The target is a bacterial glyoxalase/fosfomycin resistance/dioxygenase domain-containing protein: MIKKLTPVLVVEAIESILPLWDALGFQRTAEVPHGDRLGFVILQSGAAELMYQTFDSVRADEPRVGQTFGRAGLFIEVDDLEMIAKRVPKGIEVVVERRKTFYGATEMILRDAAGNTVVLAEMEK

The starting design is an 84-residue minibinder: MLSYEKVEKRIIKLLKSFGISGISVELLDDKGEKYEFLFRSEDGIRFKLIVNKYTLSIKLKADKFFWSLSLFKDRIVEVLREKD

In silico complex, binder last:
């Protein structure tokens, strides 16, 4: 079961896009620095959510992902990662099979047939 | 409005449910409409949490990146809004 889908937009500098989203009424609900700037931000207005990340932050996180991460990707919350993973067709590139986070989630990172990054994540119950 | 003690207790409980130990919390600011906390753990977890006292909306400032910070953020809001 898919619980949530969040766009991830990759940019050179996050600070440059913030005025648009401030004007649209979005709030920064999470952020992570990278060096002297923002490397990652979650923007939210009610149920609407999107993420911005810098190219530098993506490359520093996982080199295999950062080498080919385009300008956009998808973050998808699932309720049963193992079940969803069994449905992934053979031939789909699995960049990271399982990455356990400190905050109770496990991530799987795929590349679709067109080269786009898809992150699947399950939160501990 | 939650007291800062209740916020601390609920977040510590959440972190423990993930198997995180050695948790410490510091109330950095209680002025105005928001609390600001610094949470740390023995295994290196560190984040600031800003909580609106009345709406219970949050801002999470973490030093380690994961896309799934989105899920952690959601769970924090959920536990802060649980009824007693």
């Amino acid at each position: 079961m898919i619980k949530k889908l969040t766009p991830v937009l990759v940019v050179e500098a996050i600070e440059s896009i913030l005025p648009l989203w401030d004007a649209l009424g979005f709030q920064r609900t999470a952020e992570v620095p990278h060096g002297d700037r923002l490397g990652f931000v979650i923007l939210q207005s009610g149920a609407a959510e999107l993420m911005y990340q810098t190219f530098d932050s993506v490359r520093a996180d996982e080199p295999r992902v950062g080498q080919t991460f385009g300008r956009a990707g998808l973050f998808i919350e699932v309720d049963d990662l193992e079940m969803i993973a069994k449905r992934v067709p053979k031939g789909i590139e699995v960049v990271v099979e399982r990455r356990k986070t400190f905050y109770g989630a496990t991530e799987m990172i795929l590349r679709d047939a067109a080269g786009n990054t898809v992150v699947l994540a399950e939160m501990e119950k | 409005m939650l007291s800062y003690e209740k916020v601390e207790k609920r977040i510590i409980k959440l972190l423990k449910s993930f198997g995180i130990s050695g948790i410490s919390v510091e109330l950095l600011d209680d002025k105005g409409e928001k609390y600001e906390f610094l949470f740390r753990s023995e295994d290196g977890i560190r984040f600031k949490l800003i909580v609106n006292k009345y709406t219970l909306s949050i801002k999470l400032k973490a030093d380690k990146f994961f896309w799934s910070l989105s899920l952690f953020k959601d769970r924090i809001v959920e536990v802060l809004r649980e009824k007693d």

The site is built largely from the target's strands. Binder strand 4 pairs with the backbone of target Thr29 and Glu31, while binder helix 2 lies across a surface that includes target Val8, Phe75 and Met123. A target loop presents Phe102 and Tyr103 alongside. Every structure here, like every gain, loss or lack of change, is a computational estimate rather than a measurement.

The first step combines p.Leu69Ile and p.Arg75His, which probably leave the binder holding the target less tightly, by prediction. Binder Ile69 still touches target Tyr103, and binder His75 still touches target Met123, but the arginine's hydrogen bond to the backbone of target Glu124 disappears. Either that loss or a β-branched residue in the helix could be responsible. The starting design remains the running best.

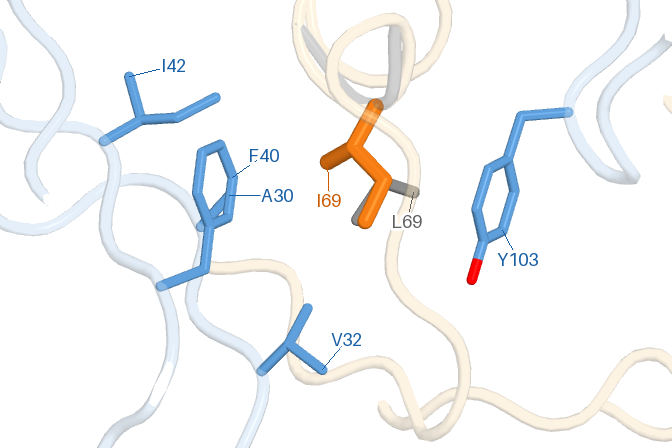
Mutation p.Leu69Ile near target Phe40 and Tyr103, with the old side chain gray, the new one orange and target residues blue. These views use one predicted model apiece and draw its polar contacts as dashes; the text goes by what most predictions agree on, which may be fewer bonds.

Relative to the running best, p.Phe65Tyr with p.Ser70Gly weakens the predicted association. In the binder's loop, Phe65 rests against target Phe40, Gln53 and Asp61, whereas tyrosine keeps only Asp61. In helix 2, glycine gives up the serine's hydrogen bonds to target Lys4 and Glu49, and may also loosen the helix. Both mutations are discarded.

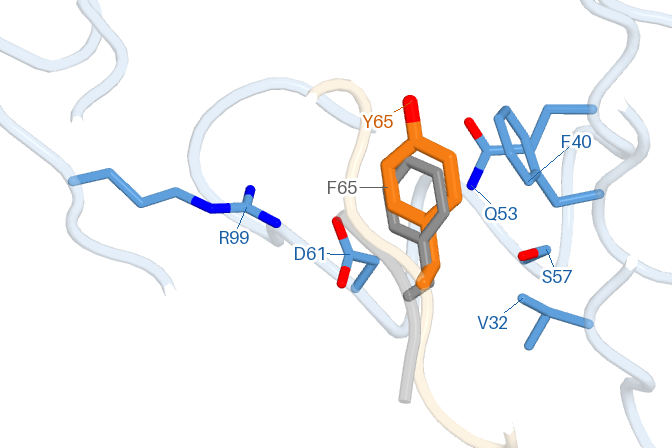
Mutation p.Phe65Tyr near target Phe40, Gln53 and Asp61.

Next, p.Phe65Ala and p.Leu69Arg make the design a far poorer predicted binder. Binder Ala65 trades the ring's contacts for target Tyr103, while binder Arg69 forms a salt bridge with target Asp61. Binder Phe66 changes partners and Ala62 loses its backbone bond to target Glu31, suggesting a rearrangement that costs more than the salt bridge returns.

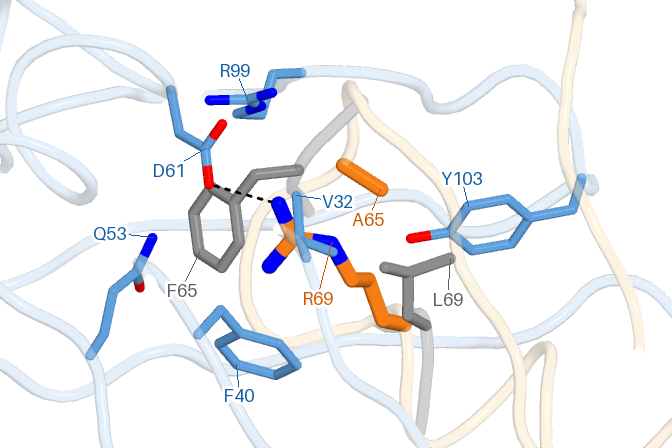
Mutations p.Leu69Arg and p.Phe65Ala near target Phe40, Asp61 and Tyr103.

The computed consequence of p.Ser70Asp with p.Arg75Leu is roughly preserved binding. Binder Asp70 pairs with target Lys4 but approaches the like charge of target Glu49, so attraction and repulsion may cancel. Binder Leu75 retains target Met123 without bonding to Glu124, suggesting that this bond is dispensable. A tie does not replace the running best.

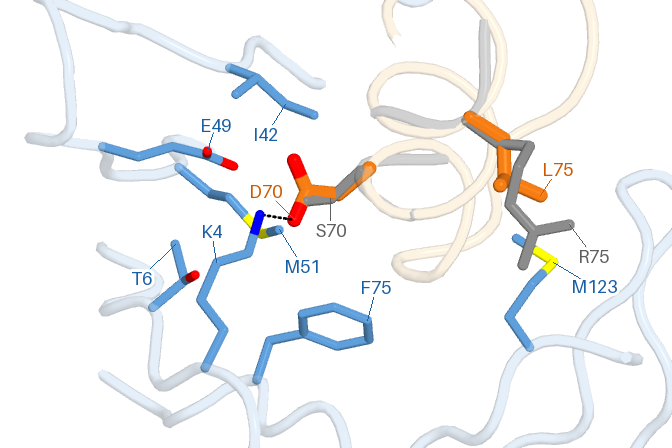
Mutations p.Ser70Asp and p.Arg75Leu near target Lys4, Glu49 and Met123.

With p.Leu69Met and p.Ser70Lys, the binder is expected to hold less tightly. Its Met69 adds contacts with target Val32 and Phe40. Its Lys70 pairs with target Glu49 but crowds the positive charge of target Lys4, which loses its salt bridge to binder Asp74. A neutral hydroxyl may suit these opposite charges better than lysine does, although the methionine could share the blame.

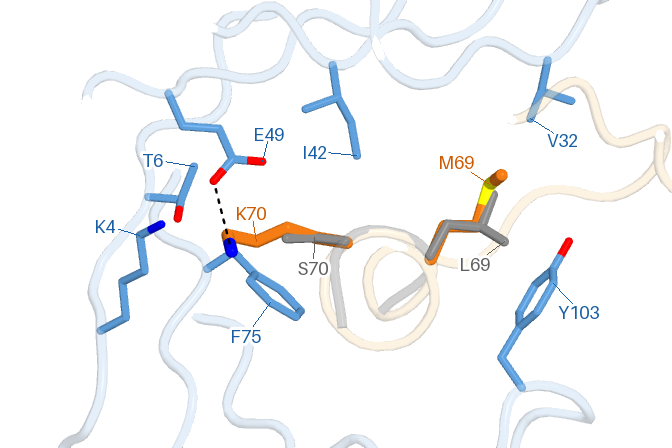
Mutations p.Ser70Lys and p.Leu69Met near target Lys4, Glu49 and Tyr103.

Relative to the running best, p.Leu71Met with p.Arg75Asn hardly alters the modelled association. Binder Met71 keeps the leucine's contacts with target Phe75, Glu77, Ala121 and Met123, and adds Glu122. Binder Asn75 only grazes target Met123, again suggesting that the arginine contributes little.

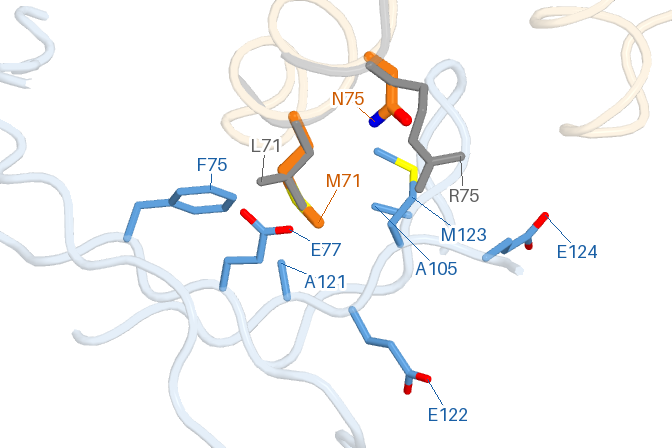
Mutations p.Leu71Met and p.Arg75Asn near target Phe75, Glu122 and Met123.

Mutations p.Ser17Asn and p.Leu71Phe yield an approximately equivalent predicted binder. In binder helix 1, Ser17 has only a marginal contact with target Glu124 to lose. Binder Phe71 keeps target Glu77 and Met123 but leaves Phe75 and Ala121, so the larger side chain brings no additional partners.

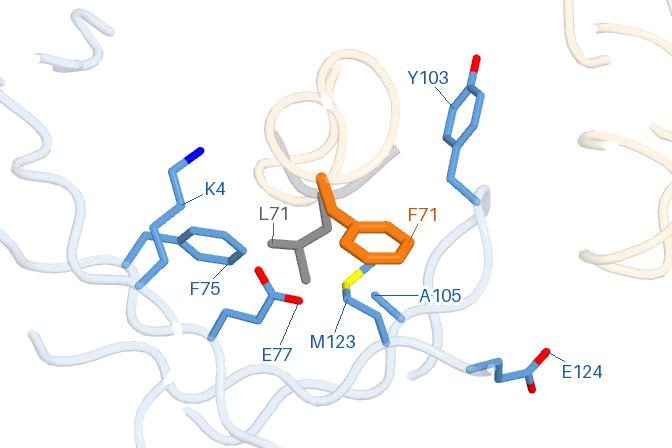
Mutation p.Leu71Phe near target Phe75, Glu77 and Met123.

The expected consequence of p.Phe65Pro with p.Trp67Tyr is little change in binding. Binder Pro65 still meets target Phe40 and Asp61. In helix 2, Tyr67 preserves the tryptophan's hydrogen bonds to target Gln53 and Glu107 and its packing against target Phe75 and Val119, while exchanging several other neighbours. This pocket apparently accepts a smaller aromatic ring.

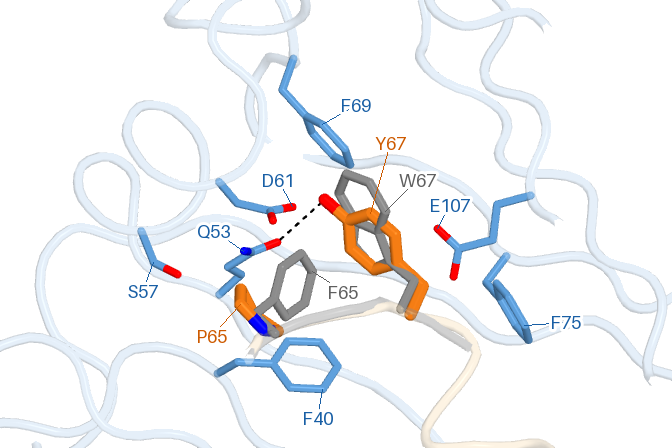
Mutations p.Trp67Tyr and p.Phe65Pro near target Phe40, Gln53 and Phe75.

Together, p.Ala62Val and p.Phe65Tyr probably leave the modelled binder holding about as tightly. Binder Val62 maintains the strand pairing with target Glu31, a bond made by the backbone. This time binder Tyr65 turns toward target Thr101, Phe102 and Tyr103, while binder Phe66 picks up target Val32 and Phe40. One ring may be compensating for the departure of the other.

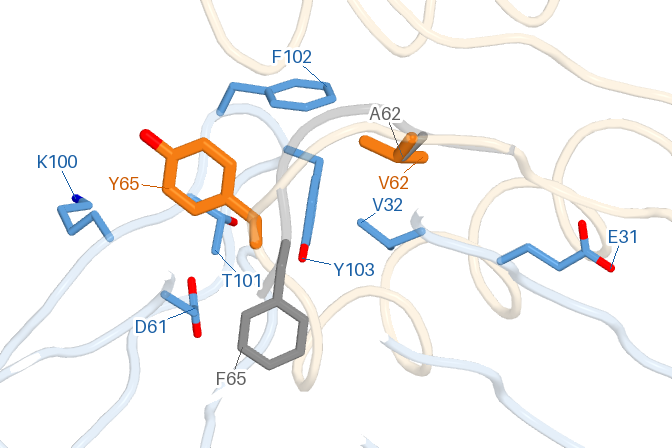
Mutations p.Phe65Tyr and p.Ala62Val near target Glu31, Phe102 and Tyr103.

Against the running best, p.Lys61Arg with p.Leu71Ile leaves the predicted association about the same. On binder strand 4, Arg61 gains a salt bridge to target Glu31, while in the helix Ile71 loses target Ala121. Charges must shed water to pair, which may explain why the new bridge brings no evident benefit.

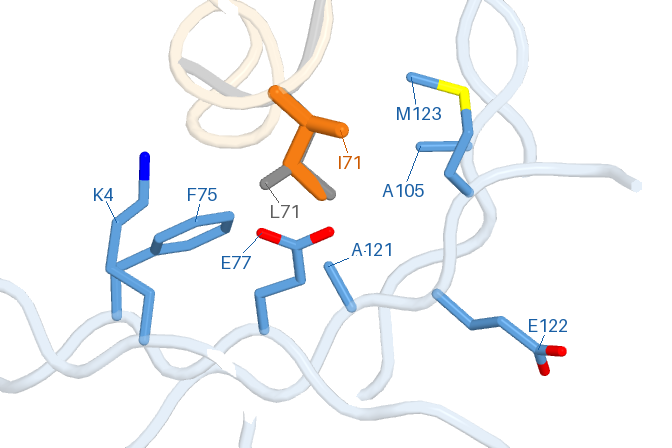
Mutation p.Leu71Ile near target Phe75, Ala121 and Met123.

The pair p.Lys64Arg and p.Leu71Ser gives a comparable predicted binder. Binder Arg64 lies against target Phe102, as the lysine does. Binder Ser71 gives up target Phe75 and Ala121 but hydrogen-bonds to target Glu77. This patch offers both polar and nonpolar partners, plausibly explaining its tolerance of such different side chains.

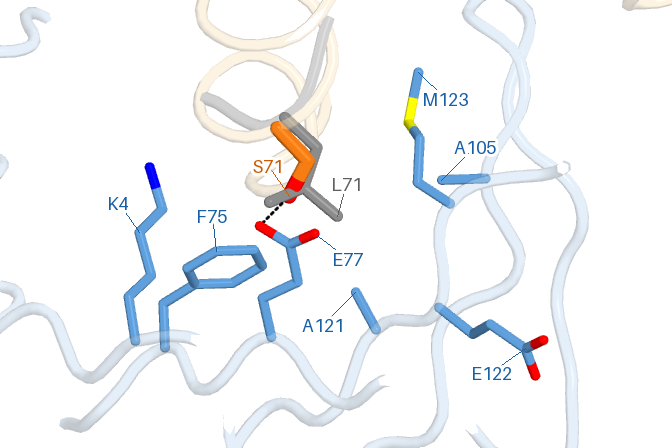
Mutation p.Leu71Ser near target Glu77 and Met123.

The computed consequence of p.Ala62Arg with p.Asp63Tyr is greatly weakened binding. Binder Arg62 keeps the backbone bond to target Glu31 and reaches target Phe102, while binder position 63 scarcely meets target Val32 in either form. These contacts do not explain the loss. One possibility is that the mutations strain the turn out of strand 4.

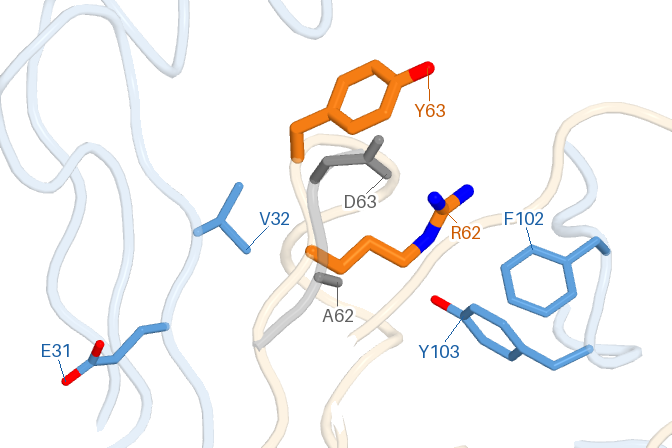
Mutations p.Ala62Arg and p.Asp63Tyr near target Glu31, Val32 and Phe102.

With p.Ile45Glu and p.Lys61Ile, the binder is expected to hold more tightly. On its strand 3, Glu45 touches target Phe102 just as isoleucine does, and on strand 4, Ile61 largely withdraws from target Glu31. No new contact accounts for the gain. Isoleucine's preference for strands or the shift in net charge might help, but neither mutation is tested alone. Both are carried forward in the new running best.

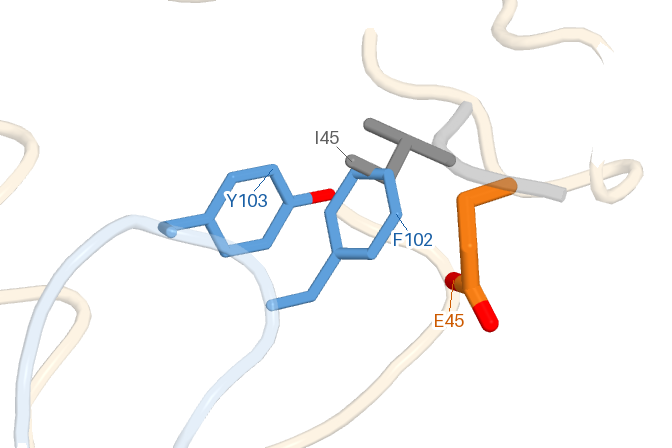
Mutation p.Ile45Glu near target Phe102 and Tyr103.

Relative to this running best, p.Phe65Ser with p.Trp67Phe strengthens the predicted association. Binder Ser65 leaves the patch around target Phe40, hydrogen-bonds to the backbone of target Phe102 and touches Tyr103. Binder Phe67 loses the hydrogen bonds to target Gln53 and Glu107 and the contact with Ile109, but keeps target Val8, Phe69, Phe75 and Val119 and adds Phe40 and Met51. A small polar residue at the loop and a plain ring in the mostly nonpolar pocket appear to work well together. Both join the running best.

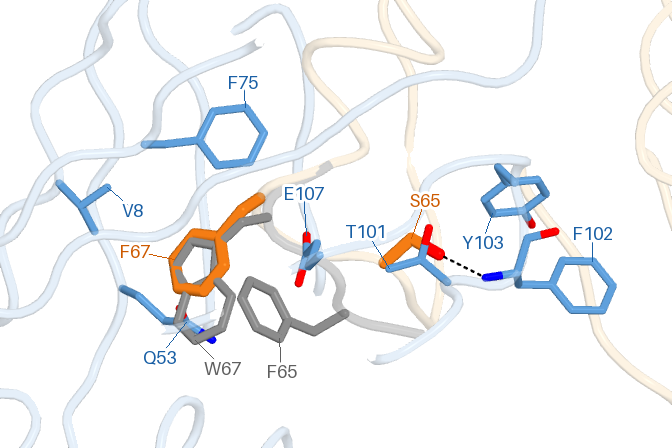
Mutations p.Trp67Phe and p.Phe65Ser near target Val8, Phe75 and Phe102.

Mutations p.Glu45Ile and p.Leu60Asn make the design a far poorer predicted binder. The first restores the binder's original isoleucine, still against target Phe102. Binder Asn60 retains the backbone bonds to target Thr29 and Glu31 but loses the leucine's packing against Ala30. The paired strand may need that nonpolar support, although the reversion could also contribute. Neither is kept.

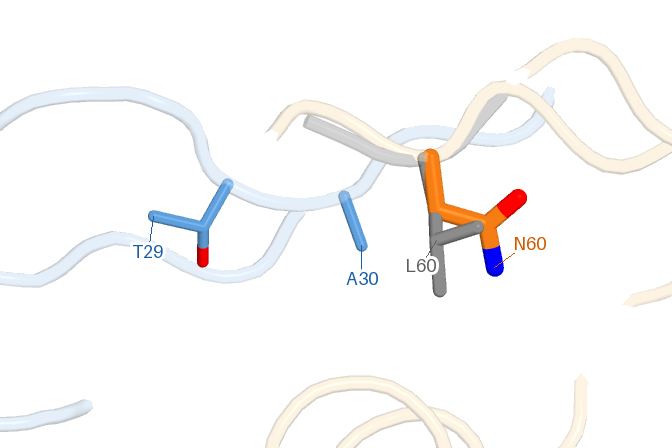
Mutation p.Leu60Asn near target Thr29 and Ala30.

The modelled consequence of p.Phe18Arg with p.Ser68Ile is weakened binding. In binder helix 1, Arg18 gains a bond to the backbone of target Glu124 but abandons target Tyr103 and Gly104. Binder Ile68 packs more widely than serine, yet lacks its hydrogen bonds to target Thr101 and Glu107. The new contacts seem not to repay the lost aromatic packing and polar fit.

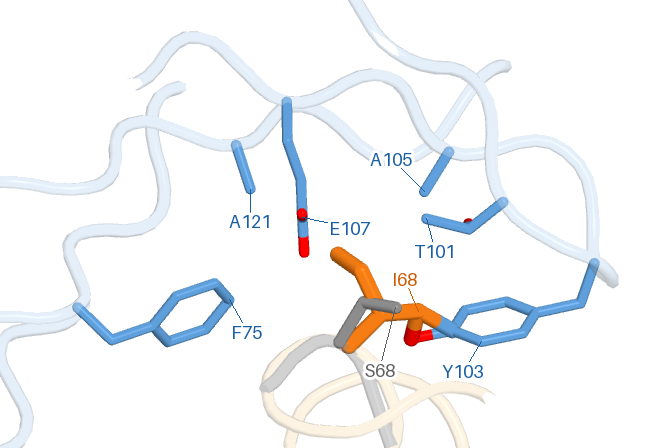
Mutation p.Ser68Ile near target Thr101, Tyr103 and Glu107.

Together, p.Ile58Phe and p.Phe72Leu probably leave the modelled binder holding less tightly. Binder position 58, on strand 4, only brushes target Thr29 with either side chain. Binder Leu72 still meets target Tyr103, but binder Leu15 loses that tyrosine, and binder Phe18 loses target Gly104 and Glu124. Either mutation may disturb the internal packing that positions helix 1.

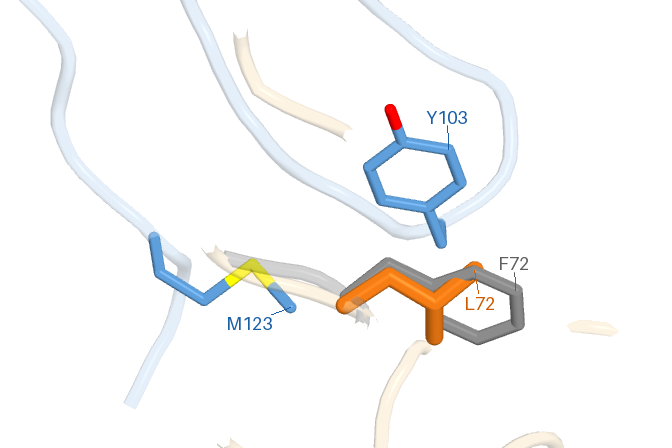
Mutation p.Phe72Leu near target Tyr103 and Met123.

The best design overall carries p.Ile45Glu, p.Lys61Ile, p.Phe65Ser and p.Trp67Phe. It is predicted to bind far better than the starting design, and its interface is modelled with confidence.

Its sequence is: MLSYEKVEKRIIKLLKSFGISGISVELLDDKGEKYEFLFRSEDGERFKLIVNKYTLSIKLIADKSFFSLSLFKDRIVEVLREKD

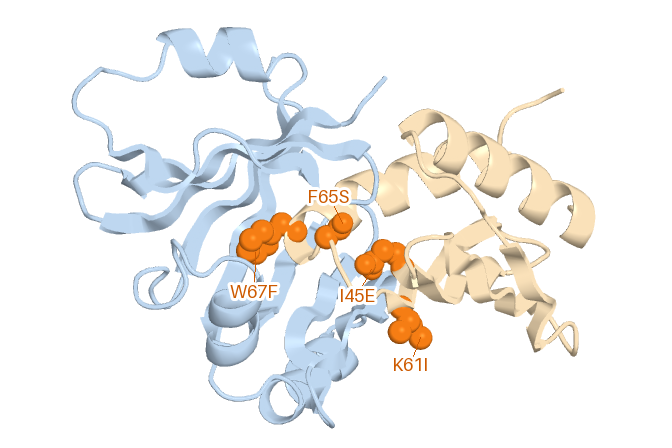
The final complex, with the target pale blue, the binder pale orange and side chains that differ from the start as orange spheres.

For this target, the predictions favor a binder that pairs a strand with target Thr29 and Glu31 and sets a helix across the neighbouring surface. On the strand, they favor nonpolar Leu60 and a small or moderate side chain at 62, with Ile61 accompanied by Glu45 on strand 3. On the helix, they favor an aromatic ring at 67 in the pocket around target Phe75, best as phenylalanine together with Ser65 in the preceding loop. Small polar side chains at binder 68 and 70 accommodate hydrogen bonding, while binder Phe18, Leu69 and Phe72 supply nonpolar packing around target Tyr103. Binder positions 71 and 75 allow considerable variety.

The predictions disfavor designs with asparagine at binder 60, the bulky Arg62 and Tyr63 pair, glycine or lysine at 70, isoleucine at 68, or the tested replacements at 18, 58, 69 and 72. Because every mutation comes with a partner, these warnings apply most firmly to the pairs. New salt bridges never accompany a predicted gain here, so they are a poor reason to sacrifice existing packing.